Client: What surface of the Legionella VirK protein does this nanobody cover?

Target: MKKMFLAVFTLCSFTAQAAVELNTFQNIVDAIAEGKRITFVINLKKCTSEMPLNSAIVSVTPNAVMVIGDSRVTASDRHFTLDDPLARGTPMFDYSKFNLDSEGDASIKTTVLNASSYERLGSYQMNCKLGDGFKVFG

Starting nanobody: QVQLVESGGGLVQAGGSLRLSCAASRSVSRILRYGWYRQAPGKQRELVADIYLNGYTDYADSVKGRFTIARDNAKNTAYLQMNSLKPEDTAVYYCNAVISGDDVKFLWGQGTQVTVSS

Structure prediction before any mutation:
């Protein structure tokens, strides 16, 4: 008769750490250097653009982020959308370049391509401030 | 240099109609979007309606069912048909156009006054 061993499984509680807002350029650089994933949250109505943009909040987690010297953080993103402000309701690819300088000035330049033909429709830019229209989480 | 010229504004009694036009001063390549905006005294400029190259349209809730935006691409012209006008529609109406290019070009007209009397 084999004795049945009662295995007691100790449940290890893992608390998921919420991403924290990175309020300074140096905090962002440090988070990147530690290998953290960085999310940009952009409140369009708190940014300026020559393009009349709809009021929206945009969240982007780029796969790659680059720190250039001690003065800039850059990232690029490509995503499919039906809601680009140049061509709503038409399938588009949005190529966005993000640039954040050490003074907390952020720029986002988006180039819009038709998702089927790759025809370039054009580019537009937004300008935002770190901690206001442009927030970073990591 | 391309300019947008609005026309068709004026004074109208409540319940009346107006048709606004927005024309480019000369041929342009491709206008991706026309937008009509309005600004009443002491208020922020607000989107009234827009129309995209594919015919997609949006309207502010306050004008849905009363206003219709259209575009004639051959004439580089947009129209705003305004029916069942109310005193609350009184504003300066501005046309906006977004033109494709390496960097998009962004044009505003000078505005046309619409006044709706009781």
């Amino acid at each position: 008769m084999k004795k049945m061993f009662l295995a007691v499984f100790t449940l290890c509680s893992f608390t998921a750490q919420a991403a924290v807002e990175l309020n300074t350029f140096q905090n962002i650089v440090d988070a990147i250097a530690e290998g953290k994933r960085i999310t940009f949250v952009i409140n369009l109505k708190k940014c300026t653009s020559e393009m009349p943009l709809n009021s929206a909040i945009v969240s982007v987690t780029p796969n790659a982020v680059m720190v250039i010297g001690d003065s800039r953080v850059t990232a690029s993103d490509r995503h499919f959308t039906l809601d680009d402000p140049l061509a709503r309701g038409t399938p588009m690819f949005d190529y966005s370049k993000f640039n954040l300088d050490s003074e907390g000035d952020a720029s986002i330049k988006t180039t819009v391509l038709n998702a089927s033909s790759y025809e370039r429709l054009g580019s537009y830019q937004m300008n935002c401030k770190l901690g206001d229209g442009f927030k970073v989480f990591g | 240099q391309v300019q947008l010229v609005e026309s068709g504004g004026g004074l109208v009694q409540a319940g009346g109609s107006l048709r606004l036009s927005c024309a480019a001063s000369r041929s342009v390549s491709r206008i991706l979007r026309y937008g009509w905006y309005r600004q009443a005294p002491g208020k922020q400029r607000e989107l009234v309606a827009d129309i995209y190259l594919n015919g997609y349209t949006d309207y502010a809730d306050s004008v849905k069912g009363r206003f219709t935006i259209a575009r004639d691409n051959a004439k580089n012209t947009a129209y705003l048909q305004m029916n069942s006008l109310k005193p609350e529609d009184t504003a300066v109406y501005y046309c906006n156009a977004v033109i494709s290019g390496d960097d998009v070009k962004f044009l505003w007209g000078q505005g046309t006054q619409v006044t709706v009397s009781s």

Consultant: A patch of loops and strands. Numbering each chain sequentially, the binder's CDR2 lies on the target loop from P85 to T90. CDR3 pairs with the backbone of target L121 and S123, and reaches target K109 and the loop from E50 to P52. CDR1 meets target L86, E119 and L121. All structures and outcomes here are computed predictions, untested by experiment.

Client: Does the first round, with binder substitutions D58W and S100Y, leave the target more firmly bound?

Consultant: No, far less firmly, the prediction says. Binder D58 forms a salt bridge with target R88, which tryptophan cannot replace, and the small binder S100 grazes target L121. The variant has no reliable placement, so its contacts are unknown. The starting design remains the parent, meaning the best so far, on which each round builds.

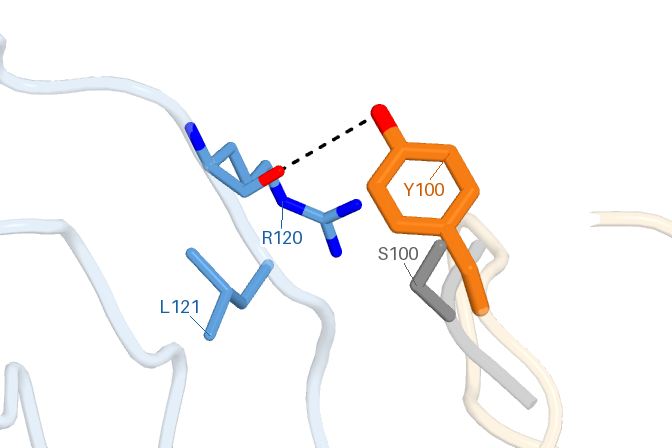
Binder S100Y near target R120 and L121, with the old side chain gray, the new one orange and target residues blue. These views use one predicted model apiece and draw its polar contacts as dashes; some don't hold up in repeat predictions, and the text doesn't count them.

Client: True or false: with Y56F and D103G, the binder no longer binds as well as the parent.

Consultant: True, it is predicted to bind less well. Binder F56 still rests against target R88 and G89 but lacks the hydroxyl to hydrogen-bond with R88. Binder G103 gives up the salt bridge to target K109, and the neighbouring backbone bonds rearrange, perhaps because glycine makes CDR3 more flexible.

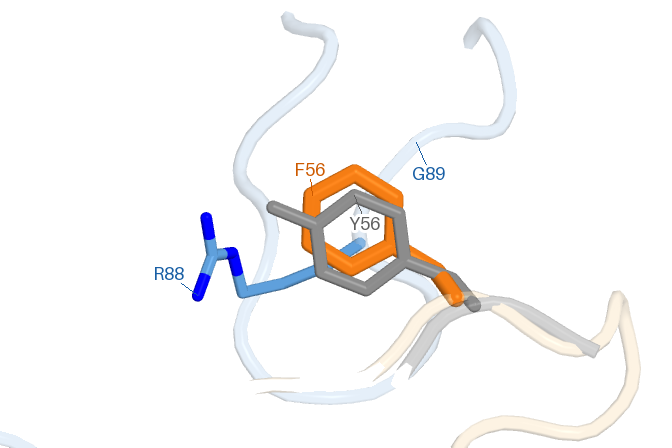
Binder Y56F beside target R88 and G89.

Client: Do L32I, Y52F, V98P and D103H tighten or loosen the modelled complex?

Consultant: They loosen it greatly, leaving no dependable pose. In the parent, binder L32, Y52 and, faintly, V98 all touch target L86. Proline may distort the base of CDR3, and histidine probably forfeits the salt bridge to target K109, but no single substitution can be blamed.

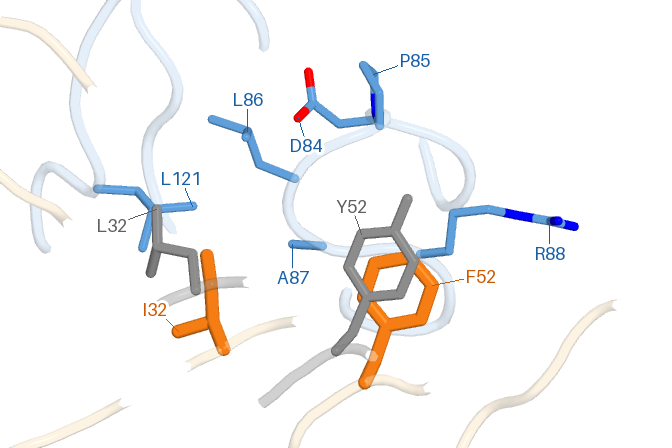
Binder Y52F and L32I with target D84 through R88 and L121.

Client: Verdict on N96P, S100H, G101T and D103G?

Consultant: Strongly detrimental in the prediction. The parent's G101 bonds backbone to backbone with target L121, and its D103 pairs with target K109. The new contacts are uncertain, though adding proline and moving a glycine could reshape CDR3.

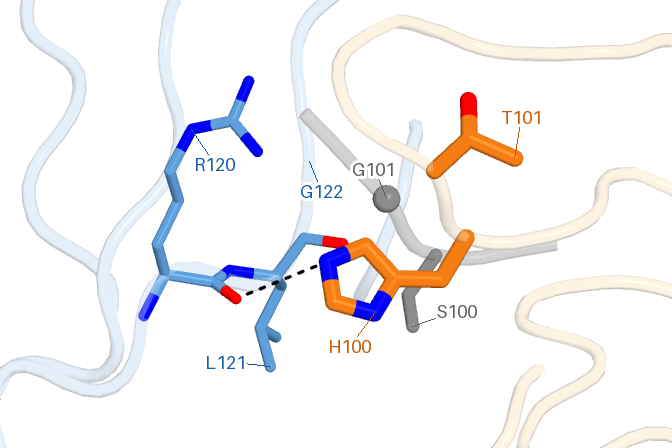
Binder S100H and G101T near target R120, L121 and G122.

Client: I'm curious whether L32I, Y52H, Y56G and D102E give a firmer hold than the parent's.

Consultant: No, the predicted hold is weaker. The binder loses both tyrosines that lie against the target loop around R88, plausibly costing packing surface. Without a trustworthy pose, that remains an inference.

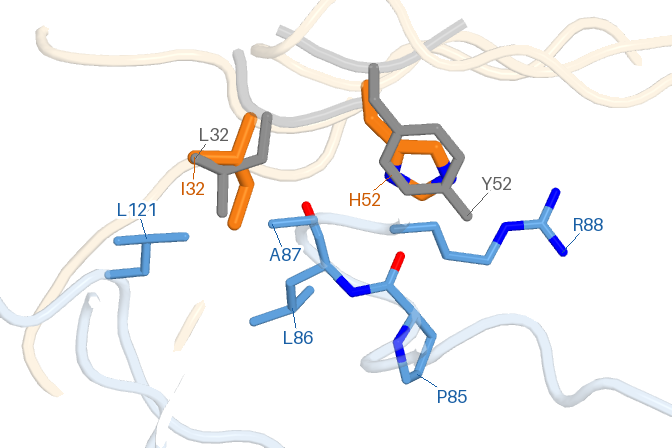
Binder Y52H and L32I with target P85 through R88 and L121.

Client: True or false: Y52F, Y56N, D58E and D102E make it bind less well.

Consultant: False; it is predicted to bind better, and this becomes the parent. Binder F52 loses the hydrogen bond to target P85's backbone but stays against target L86, A87 and R88. Binder N56 trades ring packing for a bond to that arginine's backbone, while the longer E58 keeps the salt bridge and adds packing against it. Binder E102 still bonds through its backbone to target R120 and S123. The credit belongs to the set.

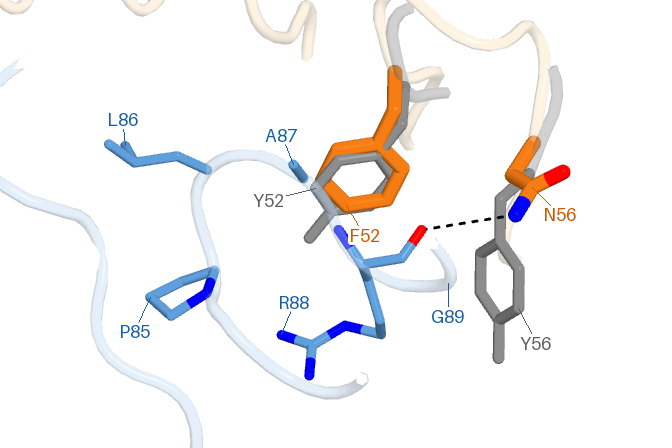
Binder Y52F and Y56N with target P85 through G89.

Client: In the model, do S100I and F106Y tighten or loosen the complex?

Consultant: They loosen it sharply, and no clear pose emerges. Isoleucine cannot make the side-chain hydrogen bond that binder S100 now offers target L121's backbone. Tyrosine adds a polar group where binder F106 meets target E50, M51 and P52. Either could matter.

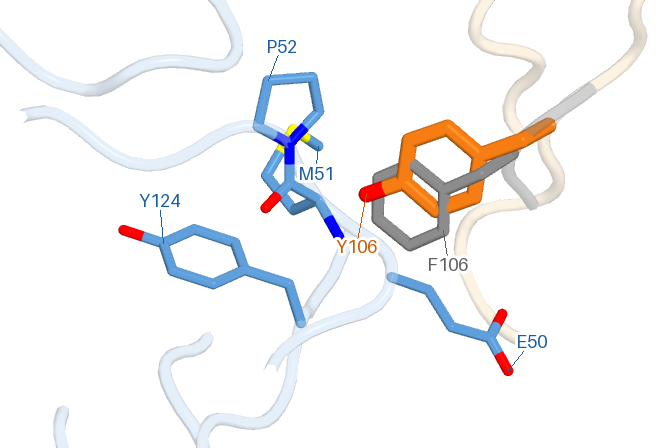
Binder F106Y with target E50, M51, P52 and Y124.

Client: Your verdict on S29Q?

Consultant: Neutral, as predicted binding goes. Neither serine nor glutamine makes lasting contact with the target from this CDR1 position, and the parent stays.

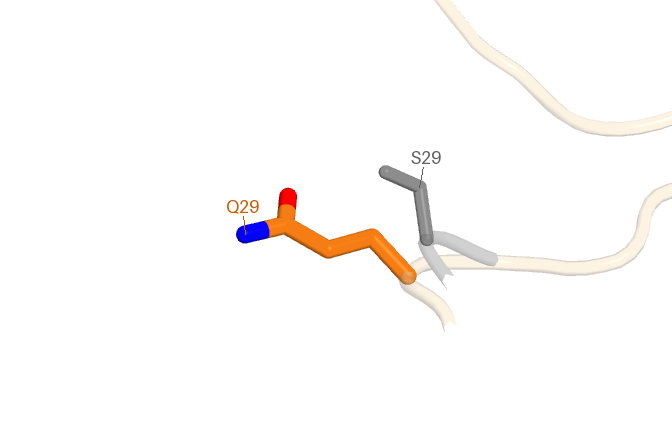
Binder S29Q, with no target residue close enough to draw.

Client: Would N54G and E102G leave the target more firmly bound?

Consultant: No, about as firmly in the model, so neither is kept. Binder G54 loses a hydrogen bond to target T90, while G102 retains the bonds to target R120 and S123. Those use the binder's backbone, which probably explains why the glutamate side chain can go.

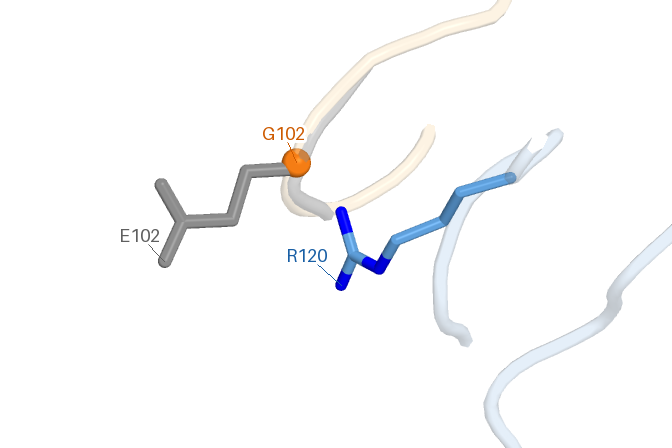
Binder E102G beside target R120.

Client: True or false: with N54S and I99L, binding falls short of the parent's.

Consultant: False; predicted binding improves, and both carry forward. Binder S54 only brushes target T90, where asparagine makes a hydrogen bond. Binder position 99 has no steady contact either way, and S100 loses its bond to target L121. The contacts don't explain this gain.

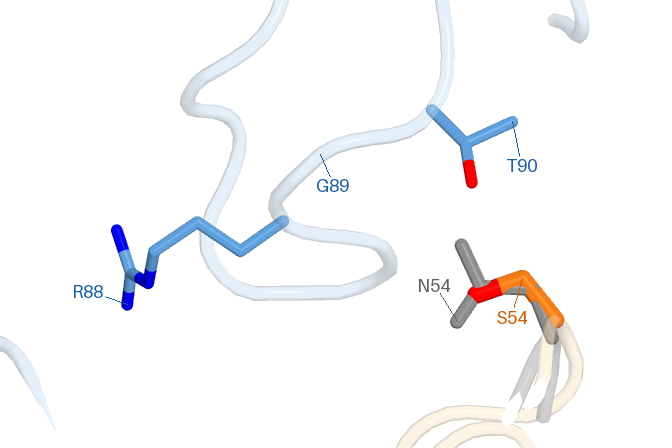
Binder N54S near target R88, G89 and T90.

Client: Does F52Y tighten or loosen the computed complex?

Consultant: It loosens it, so binder F52 stays. Tyrosine keeps the packing against target L86, A87 and R88 and even adds a hydrogen bond to R88, but binder G101 loses its backbone bond to target R120. The hydroxyl may shift the overall fit, or cost more to strip of water than its bond repays.

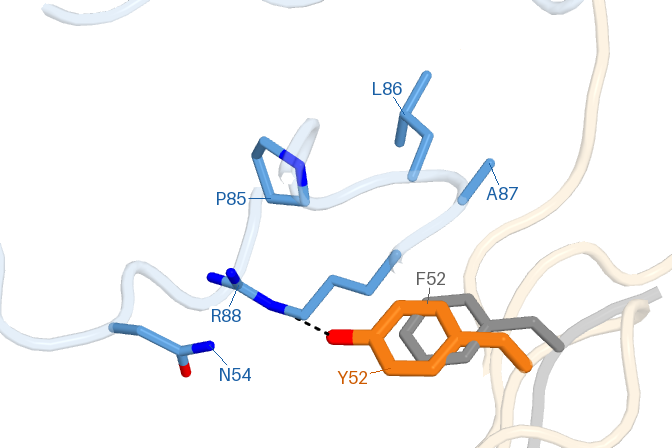
Binder F52Y with target N54 and P85 through R88.

Client: Verdict on V98A?

Consultant: Beneficial in the prediction, giving a new parent. Valine grazes target M51 and L86, and alanine only L86. Yet binder N96 now packs against target P52, and binder F106 extends its contacts to target L86 and Y124. The smaller side chain seems to let its neighbours settle closer.

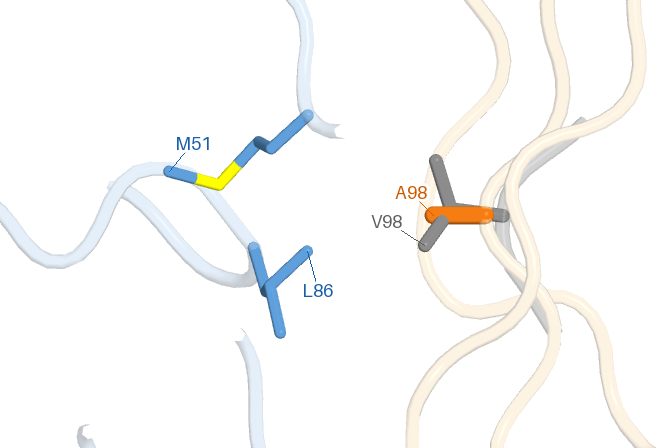
Binder V98A near target M51 and L86.

Client: I'd like your view on whether L32S, G101D, V104P and F106R hold the target more firmly.

Consultant: No, far less firmly by prediction, with no credible pose. Binder L32, V104 and F106 form a hydrophobic cluster around target L86, which serine and arginine would suit poorly. Proline also lacks an amide hydrogen, so it may disrupt backbone pairing with target S123. Their separate effects are unknown.

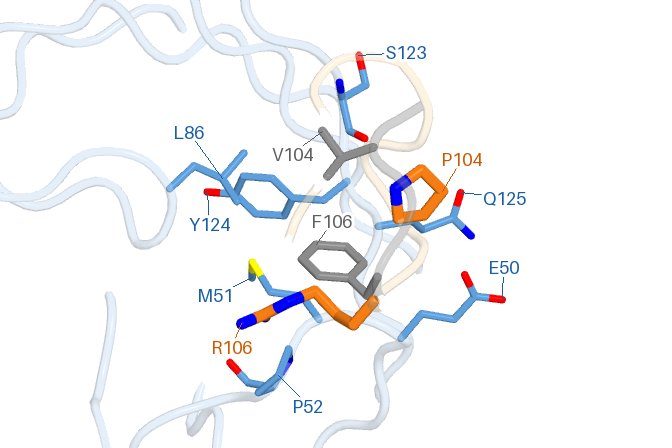
Binder F106R and V104P, laid onto the parent's pose, near target E50 through P52, L86, S123 and Y124.

Client: True or false: L32W with R33I binds less well than the parent.

Consultant: True, and the predicted loss is large. Binder L32 fits against target L86 and L121, while binder R33 skims target P85 and L86. Tryptophan may be too bulky here, but the variant cannot be placed reliably, and R33I may contribute.

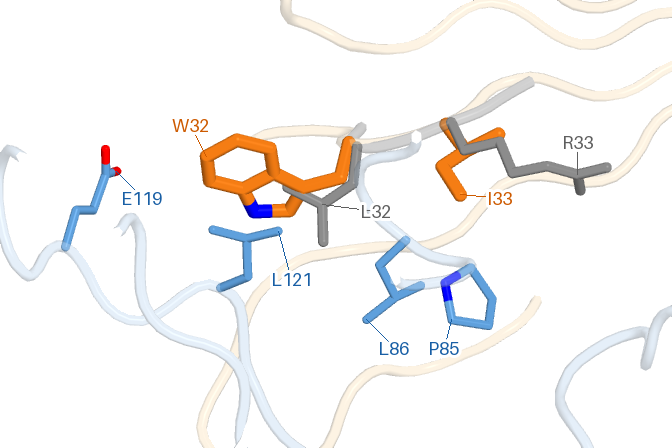
Binder L32W and R33I with target P85, L86, E119 and L121.

Client: Do S54D and F106Y make the modelled complex tighter or looser?

Consultant: Looser. Binder D54 gains a hydrogen bond to target T90, but Y106 loses target L86 and Y124 while keeping the contacts from E50 to P52. Both rounds containing F106Y fare worse, suggesting that the hydroxyl suits this largely nonpolar spot poorly, though neither isolates it.

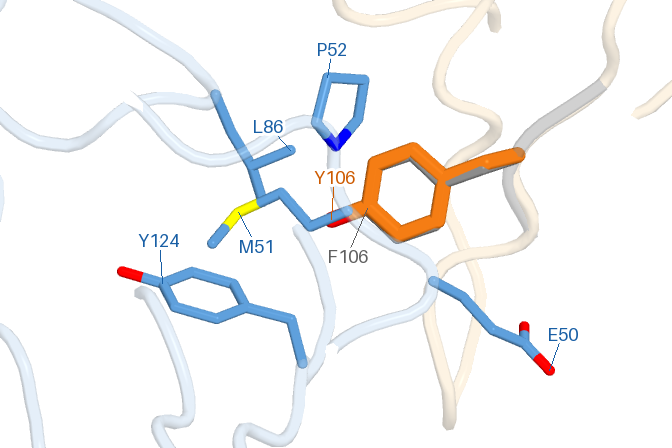
Binder F106Y with target E50, M51, P52, L86 and Y124.

Client: What is the verdict on D103N?

Consultant: Neutral in the model, so the parent keeps D103. The salt bridge to target K109 becomes a hydrogen bond, which suggests that an uncharged polar partner is enough.

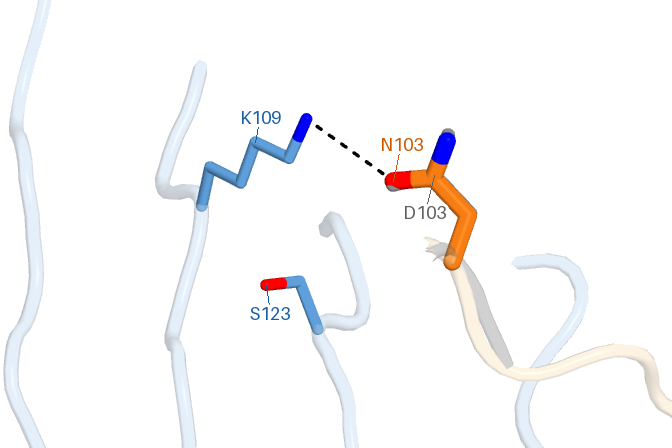
Binder D103N near target K109 and S123.

Client: Does V104I leave the target more firmly bound?

Consultant: No, predicted binding is about the same, and valine stays. Binder I104 preserves valine's contacts with target L86, G122 and S123 and adds L121. Meanwhile, binder R33 takes over from L32 against target L86, so the changes may cancel out.

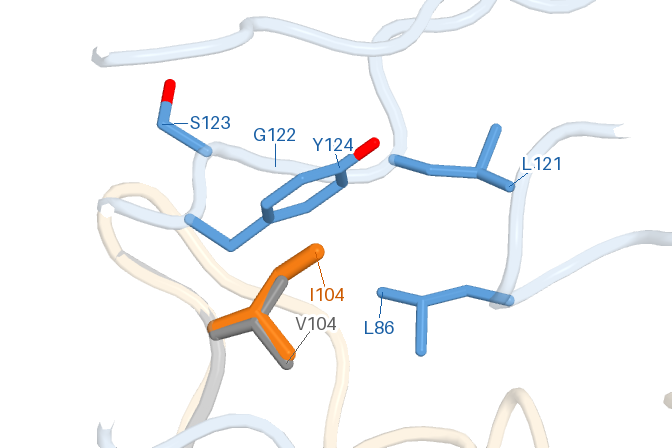
Binder V104I with target L86 and L121 through Y124.

Client: Which design is best overall?

Consultant: The one carrying Y52F, N54S, Y56N, D58E, V98A, I99L and D102E. It is predicted to bind far better than the start, with a confidently modelled interface.

Final nanobody: QVQLVESGGGLVQAGGSLRLSCAASRSVSRILRYGWYRQAPGKQRELVADIFLSGNTEYADSVKGRFTIARDNAKNTAYLQMNSLKPEDTAVYYCNAALSGEDVKFLWGQGTQVTVSS

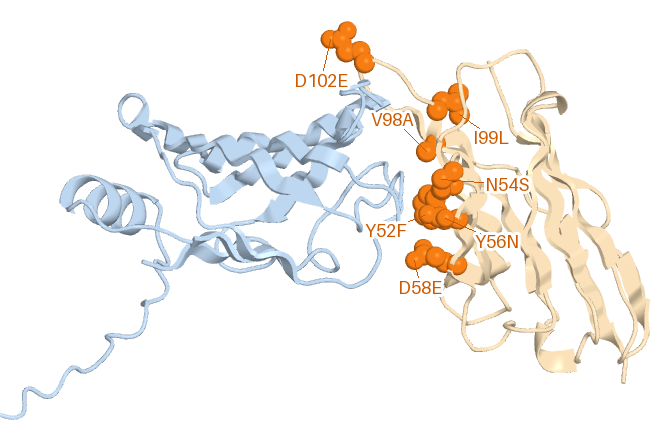
The whole final complex, with the target pale blue, the binder pale orange and side chains that differ from the start as orange spheres.

Client: So what does this target want from a binder?

Consultant: The predictions favor nonpolar side chains around target L86: binder L32, F52, F106, and valine or isoleucine at 104, with a small alanine at 98. They also favor a CDR3 whose backbone, at 101, 102 and 104, bonds along target R120 to S123.

Around that core, binder N56 and E58 hold target R88, and aspartate or asparagine at binder 103 serves target K109. Binder R30 pairs with target E119, and binder Y37, N96 and W108 cover target P52, though none of these is tested alone.

The predictions disfavor tyrosine at binder 52 and probably at 106. Prolines in CDR3, bulky residues at binder 100 and replacements for binder L32 also look risky, although those appear only alongside other substitutions.